# Designing a minibinder against phosphoglycolate phosphatase

The target is phosphoglycolate phosphatase from Alphaproteobacteria.

Target sequence: MKYKYAVFDWDGTLADTYPVISAAYDYTFDKMGLLRIPYDEIKRITSTLQNKDTLGYVFKERRDEAAGYFYEYIEKFHTDRLAPMFGAEKLLGFCCEKGLECYLITNKKTRFIKEELEKLGFGKYFKKVVAAGEYAEDKPHPLACHAVFDNRLPPAGEIVVIGDGEADVKTAAAFEHDGERAECIIYDPKRKYRGPEPDHKIESLIEAAAILEKE

Starting binder: MESFWSSAYRAYLSLSEDENDDEAFNLFVKGAALFRKKGMGKEAFREFLKLPREKQREILEKLSR

Modelled complex:
């Protein structure tokens, strides 16, 4: 098999966090006396946001107040109705059976990703997890991406990045070295991805396993 | 709307009483990979999935050479 290292995103890739994030925004708007912006709309207007401060982009000068309410809700409820994306555990199990080392890099804060990994029982699949705020920069900045491999990058051609967003294509780009590049698979079940062209676009995580098996 | 791959896998798994049937998953993935490699279409793959598992194993063995 060509790939020896699989680097995964979490939200919208392995875990269906849409319901709780949507509810947290609704709660925040309500607490602030603001009209709700549907989470689908928020995702659309922030899909190309480079600095990843989604709350700052949406709430502007009231960002800190909004963060207070948003994380109050998340802290209480982020594992409620948390479910894996369809095929997520089968894909992780397939990677492990084939001898791939699996890694996770996420813009979710350390406390929340640890609890969500425990809830789903997915922690056992990952050699290392890099979460938001653990380094001076977050995904897709190379500082955070290289930390996945303790700053000792394997051959880039043996790395596959699997995620659902533009940041994941950039994460794959951050692993480029010695004239080789990492490949990226974008999971886009609703055919709404509009970022840079990945090596593969898939509509099901089961399809990722078939792509990896073909090699 | 659910993707072809997810709907095909759900239908294939529904023929098994075990939601975590590892052989079903492995046959599906290997079949999907080999059918893609050989340029065989999605309709041919759906017909393959309807075959008894013994026949599926035989076909995949021959295609793997």
């Amino acid at each position: 098999m060509k790939y020896k290292y699989a680097v995964f995103d979490w939200d919208g890739t392995l875990a269906d966090t849409y319901p709780v994030i949507s509810a947290a925004y609704d709660y925040t708007f309500d607490k602030m006396g603001l009209l709700r912006i549907p989470y689908d709309e928020i995702k659309r207007i922030t899909s190309t946001l480079q600095n990843k401060d989604t709350l700052g982009y949406v709430f502007k000068e009231r960002r800190d107040e909004a963060a207070g309410y948003f994380y109050e809700y998340i802290e209480k409820f982020h594992t409620d109705r948390l479910a894996p994306m369809f095929g997520a555990e089968k894909l992780l199990g397939f990677c492990c059976e084939k001898g791939l080392e699996c890694y996770l890099i996420t813009n979710k804060k350390t406390r929340f990703i640890k609890e969500e990994l425990e809830k789903l029982g997915f922690g056992k699949y990952f050699k290392k997890v890099v979460a938001a705020g653990e380094y001076a920069e977050d995904k897709p900045h190379p500082l955070a991406c290289h930390a996945v491999f303790d700053n000792r990058l394997p051959p880039a051609g043996e790395i596959v990045v699997i995620g659902d967003g533009e940041a994941d294509v950039k994460t794959a780009a951050a692993f480029e070295h010695d004239g080789e590049r990492a490949e990226c698979i974008i999971y886009d079940p609703k055919r709404k991805y509009r970022g840079p062209e990945p090596d593969h676009k898939i509509e099901s995580l089961i399809e990722a396993a078939a792509i990896l098996e073909k090699e | 709307m659910e993707s072809f791959w997810s709907s095909a896998y759900r239908a294939y798994l529904s023929l098994s009483e075990d939601e975590n049937d590892d052989e079903a998953f492995n046959l599906f993935v290997k079949g999907a990979a080999l059918f893609r490699k050989k340029g065989m279409g999605k309709e041919a793959f759906r017909e393959f999935l309807k075959l008894p598992r013994e026949k599926q194993r035989e076909i995949l063995e021959k295609l793997s050479r």

All structures and binding effects here are computed predictions, not laboratory measurements.

## Helix 1 and the following loop

What happens when the starting binder takes W5Y in helix 1 together with N20D in the loop after it?

Prediction: The pair is predicted to strengthen binding. Y5 still lies against target E207, although without the hydrogen bond that tryptophan made. The backbone hydrogen bond from binder N20 to target K90 also goes, leaving D20 with no lasting contact, while binder S3 gains a hydrogen bond to the backbone of target E203. These exchanges do not clearly explain the gain, and neither substitution can be credited alone. The mutant becomes the working design.

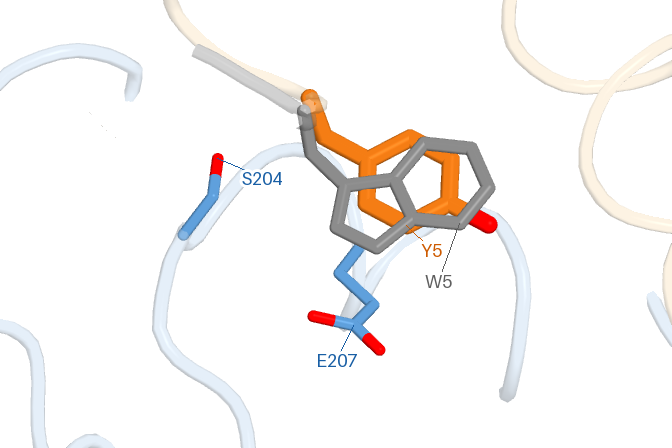
W5Y beside target S204 and E207, with the old side chain in gray, the new one in orange and target residues in blue. Only one of the repeated predictions is pictured each time, with dashes for its possible hydrogen bonds; the description keeps to bonds found in a majority of the models.

## The contact faces of helices 1 and 2

How does the working design respond to a larger side chain in helix 2, A32L?

Prediction: The predicted effect is strongly positive. Alanine only grazes target A210, whereas leucine rests against both A210 and E207. It probably fills spare room between the helices, burying nonpolar surface against the target's alanine and the carbon stem of its glutamate. L32 is carried forward.

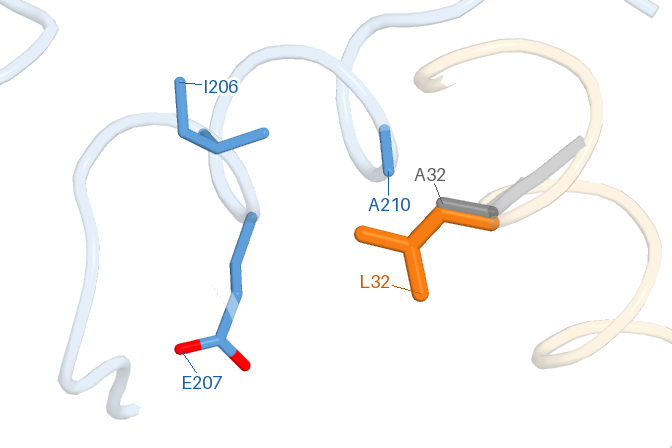
A32L with target I206, E207 and A210.

What comes of exchanging two of the binder's aromatic residues, with Y9H in helix 1 and F25M in helix 2?

Prediction: This mutant is far less likely to bind, by the model. In the working design, Y9 touches target F86 and I206, and F25 sits among target K90, F94, I206 and A209. The mutant cannot be placed reliably, so its contacts are unknown. A smaller, more polar histidine and a flexible methionine may cover this largely nonpolar surface poorly, but their effects cannot be separated. Y9 and F25 stay.

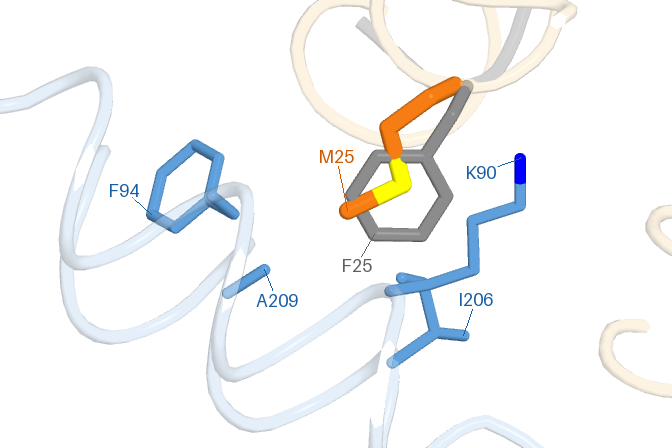
F25M among target K90, F94, I206 and A209.

Suppose helix 1 takes both Y5N and R10M. Which way does the prediction move?

Prediction: Binding is predicted to weaken sharply. Binder Y5 normally leans on target E207, and binder R10 on target F86, but no dependable arrangement emerges for the mutant. Asparagine offers much less surface than tyrosine, and methionine lacks the charged group that arginine can lay over an aromatic ring. Either loss could matter, and neither substitution is kept.

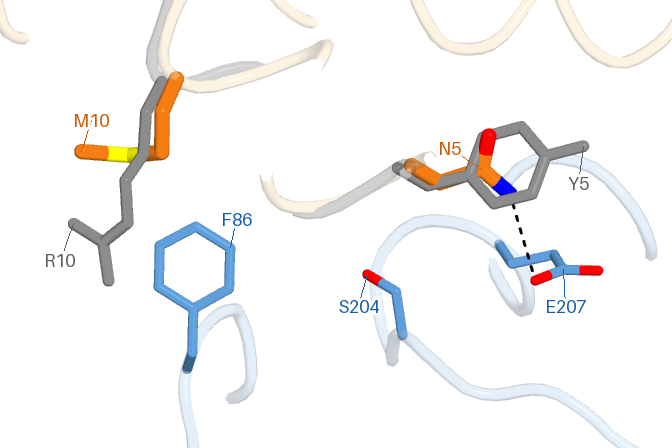
Y5N and R10M with target F86, S204 and E207.

What does F28M, which trades a ring for a flexible chain in helix 2, do on its own?

Prediction: The predicted effect is strongly negative. Methionine still touches target I206, as phenylalanine does, while binder R36 loses its contact with target I211. The contacts alone hardly explain so large a drop. Perhaps the rigid ring covers I206 more fully or braces the binder's own helices. F28 is retained.

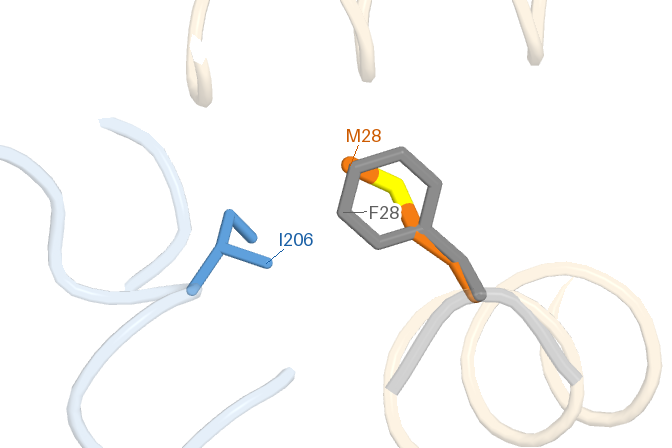
F28M next to target I206.

## Along the target's C-terminal helix

What follows from S6L, a polar-to-nonpolar substitution in the binder's helix 1?

Prediction: The model makes this mutant less likely to bind. Serine touches target F86 and hydrogen-bonds to target S204. Leucine keeps the F86 contact, but its side chain cannot make the hydrogen bond, and binder R36 again leaves target I211. This suggests that S204 is better served by a polar partner. The working design keeps S6.

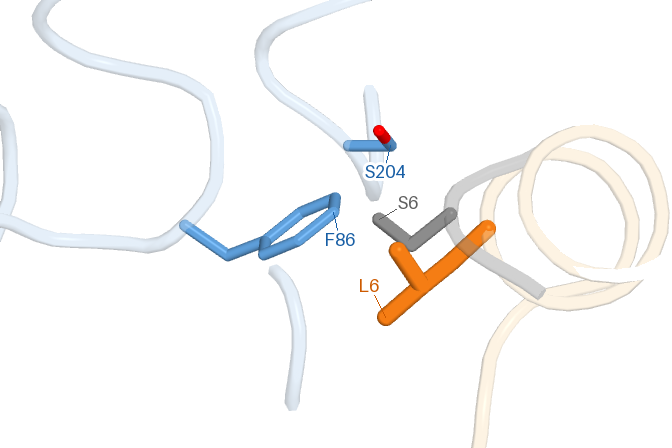
S6L with target F86 and S204.

How does A33V, next door to L32 in the binder's helix 2, fare?

Prediction: It is predicted to weaken binding. Alanine lies against target A210 and E213. Valine keeps both and reaches target K214 too, but the contact between binder R36 and target I211 disappears. The extra bulk may hold the helices apart where they approach closely, so touching more of the target need not help. A33 stays.

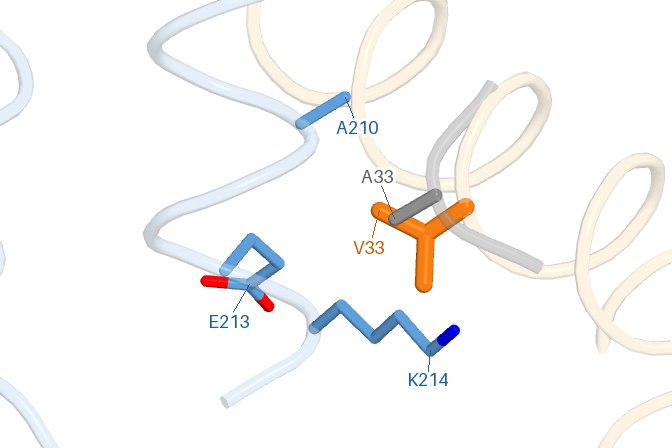
A33V beside target A210, E213 and K214.

Does it matter where the binder's side chain branches, as in L32I?

Prediction: The predicted effect is about neutral. Isoleucine keeps leucine's contact with target A210 but not with E207. Binder R36 shifts from target I211 to E207, and binder A33 loses touch with target E213. A medium aliphatic side chain of either shape seems to serve. Notice that the I211 contact goes here without a clear cost, so its loss is a doubtful explanation for the other mutants. L32 remains.

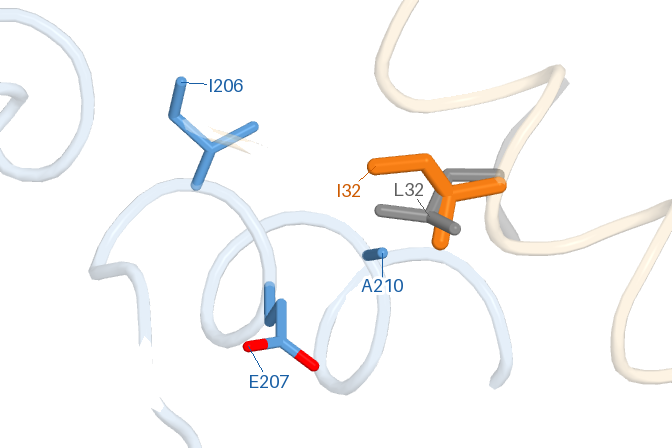
L32I with target I206, E207 and A210.

What if both binder helices receive a beta-branched residue, through S6V and F28I?

Prediction: Together they are predicted to weaken binding greatly. The mutant's position on the target is too uncertain to read contacts from. Valine lacks the hydroxyl that S6, beside target F86, offers to target S204, and isoleucine lacks the ring that F28 sets against target I206. Both ideas agree with the earlier single substitutions, although the share of each is unknown. The pair is set aside.

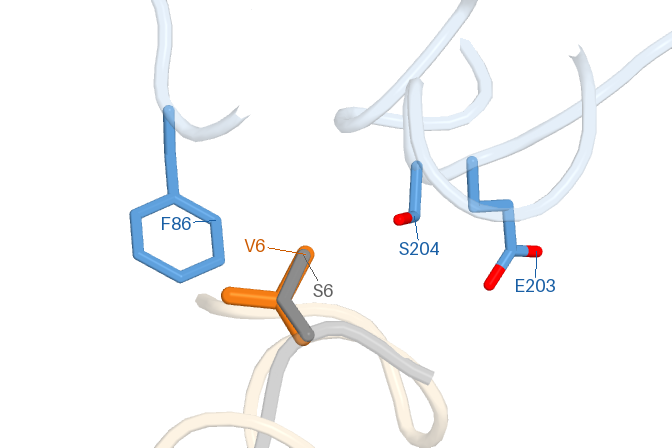
S6V near target F86, E203 and S204.

## The length of helix 2

What is the effect of F25I, which keeps this binder position hydrophobic but changes its shape?

Prediction: The modelled effect is large and negative. F25 spans target K90, F94, I206 and A209, while the isoleucine mutant finds no trustworthy placement. A broad, flat ring probably fits this site in a way that a shorter, branched chain cannot, which is also consistent with the mutant containing F25M. F25 is kept.

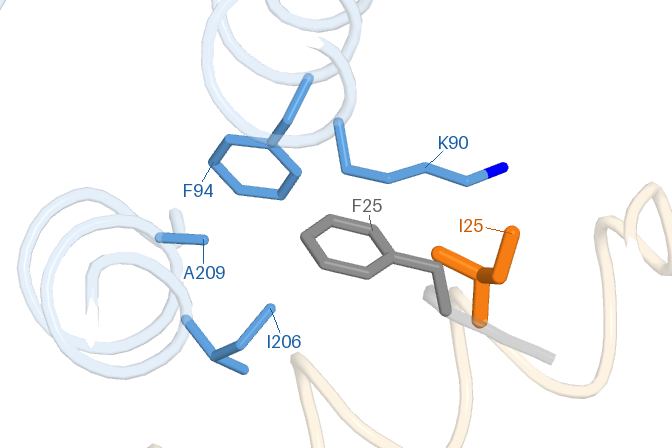
F25I laid onto the earlier design's pose, with target K90, F94, I206 and A209.

And what about putting a ring into the binder with L32F?

Prediction: By the model, binding becomes much less likely. Leucine fits against target E207 and A210, but with phenylalanine the complex is no longer predicted with confidence. Taken together, the variants here suggest a size window: alanine leaves room unused, leucine and isoleucine fill it, and phenylalanine is too bulky or rigid. The working design holds on to L32.

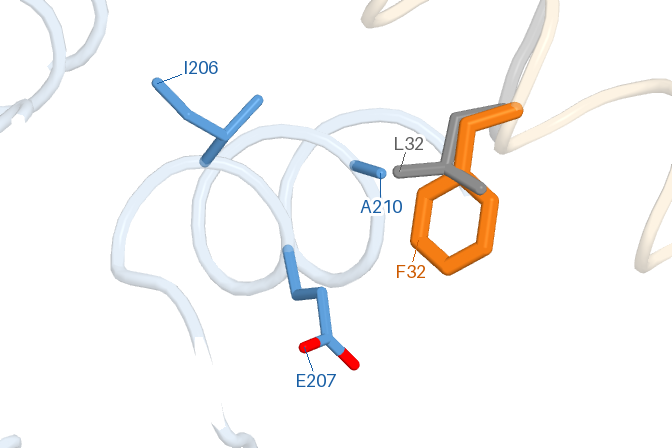
L32F beside target I206, E207 and A210.

What does a longer, polar binder side chain bring in A33Q?

Prediction: The predicted effect is negative. Glutamine preserves alanine's contacts with target A210 and E213 and adds a hydrogen bond to the E213 backbone, while binder R36 parts from target I211. Since valine and glutamine both fall short despite their different chemistry, small size is probably what suits this position. Alanine stays.

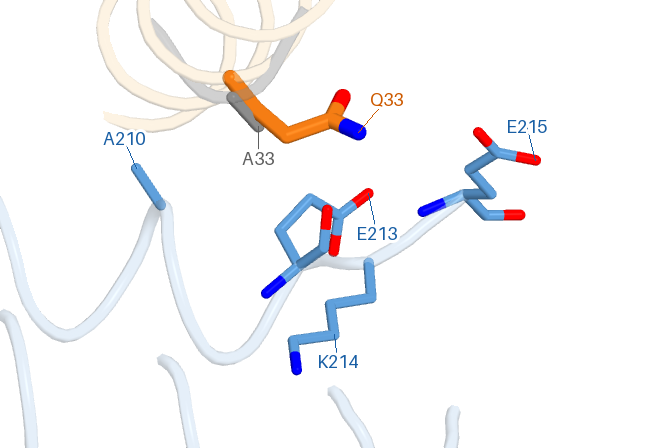
A33Q with target A210, E213, K214 and E215.

How does the binder do when D22E is combined with F28I?

Prediction: A steep weakening of binding is predicted. D22 forms a salt bridge with target K90 and F28 meets target I206, but the mutant gives no reliable picture of either site. Glutamate keeps the charge while lengthening the reach. F28I appears in both this mutant and the poor S6V pair, which casts suspicion on it and leaves D22E unresolved. Neither is adopted.

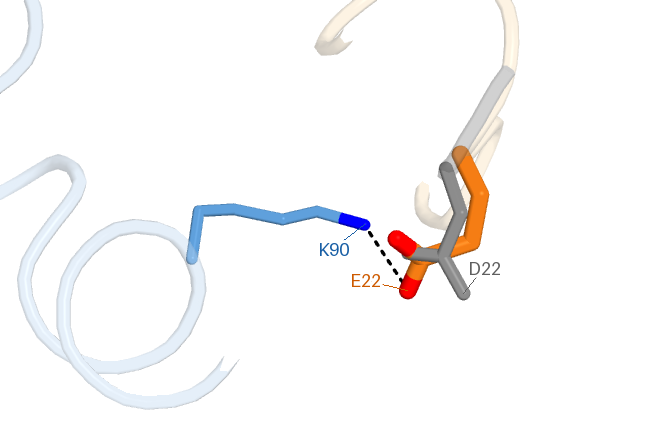
D22E next to target K90.

What difference does one more carbon make to the binder in V29L?

Prediction: The mutant is far less likely to bind, by the model. Valine nestles among target F94, A209, A210 and E213, and with leucine the binder has no convincing position. In so enclosed a site, a longer side chain plausibly crowds its neighbors. V29 is retained.

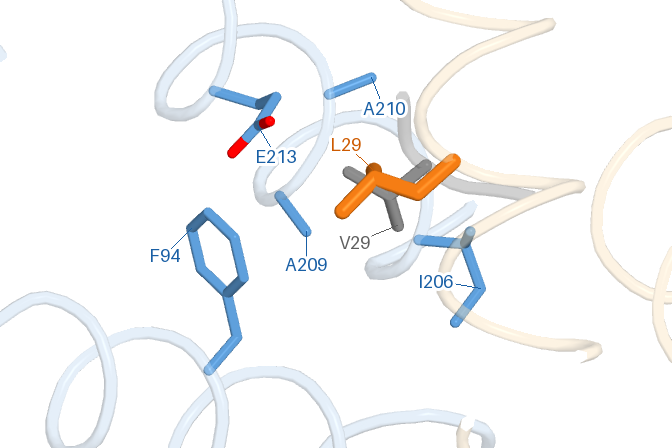
V29L among target F94, I206, A209, A210 and E213.

## The polar rim

What happens when S6D places a negative charge in the binder's helix 1?

Prediction: This substitution is predicted to strengthen binding. Aspartate touches target F86 and hydrogen-bonds to target S204 just as serine does, so the contacts do not explain the gain. A carboxylate may accept that hydrogen bond more effectively, an idea consistent with the poorer results for mutants carrying leucine or valine here. D6 joins the working design.

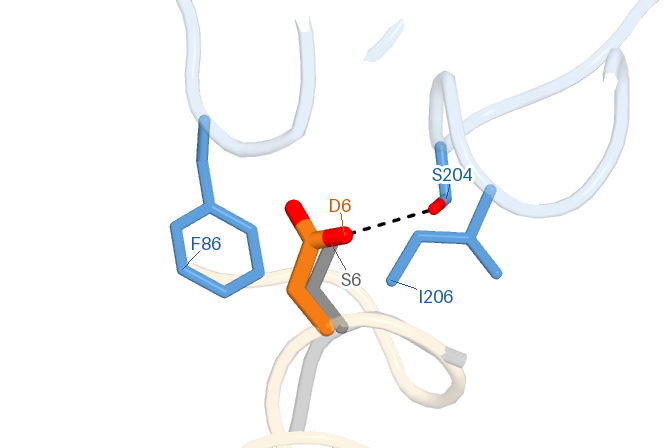
S6D with target F86, S204 and I206.

And what of a positive charge in the binder's helix 2, with N26R?

Prediction: Its predicted effect is negative. Asparagine only brushes target F94 and E97. Arginine forms a salt bridge with E97, and binder K37 gains a contact with target K214. These additions do not account for the decline, though an exposed salt bridge may fail to repay the cost of ordering and desolvating a long side chain. N26 stays.

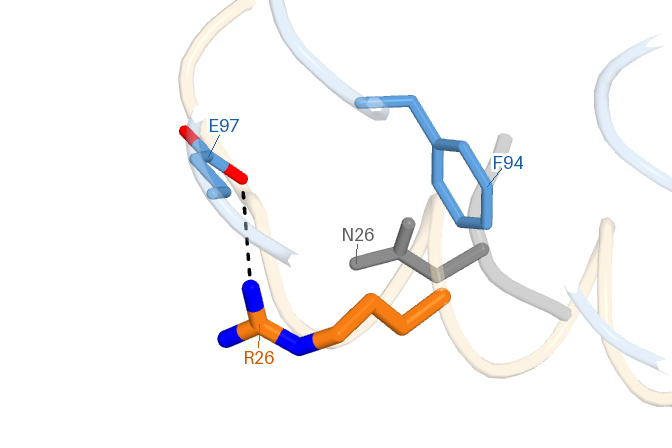
N26R beside target F94 and E97.

## The whole interface

The best design carries W5Y, S6D, N20D and A32L. By the model it is far more likely to bind than the starting binder, and its interface is predicted with confidence.

Final binder: MESFYDSAYRAYLSLSEDEDDDEAFNLFVKGLALFRKKGMGKEAFREFLKLPREKQREILEKLSR

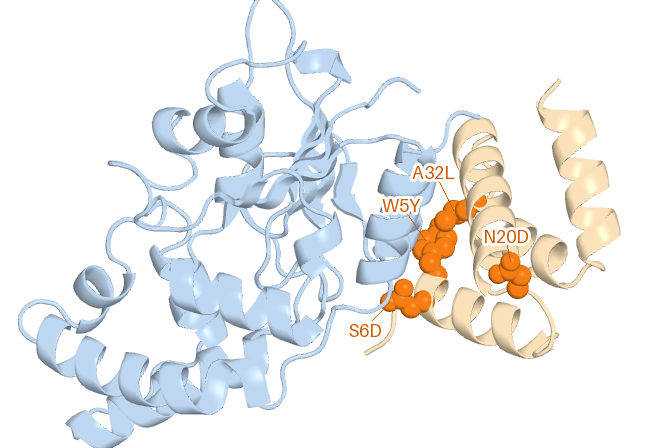
The whole final complex, with the target in pale blue, the binder in pale orange and side chains that differ from the start as orange spheres.

So what does this target want from a binder? The predictions favor a closely fitted hydrophobic face over target F86, F94, I206, A209 and A210. On the binder, that means aromatic rings at F25 and F28, a compact valine at 29, leucine or isoleucine at 32, and a small alanine at 33. Binder Y5, Y9 and R10 extend the interface along helix 1, although the evidence for them comes only from paired substitutions.

Around this face, the predictions favor a hydrogen-bonding residue at binder position 6, preferably aspartate, opposite target S204. The final model also has salt bridges from binder D22, R36 and K42 to target K90, E207 and E203 respectively, none of them tested in isolation.

The predictions argue against removing the binder's central rings, enlarging positions 29 or 33, putting phenylalanine at 32, making position 6 nonpolar or placing arginine at 26. On this surface they reward a side chain of suitable size and shape more consistently than an added hydrogen bond or salt bridge.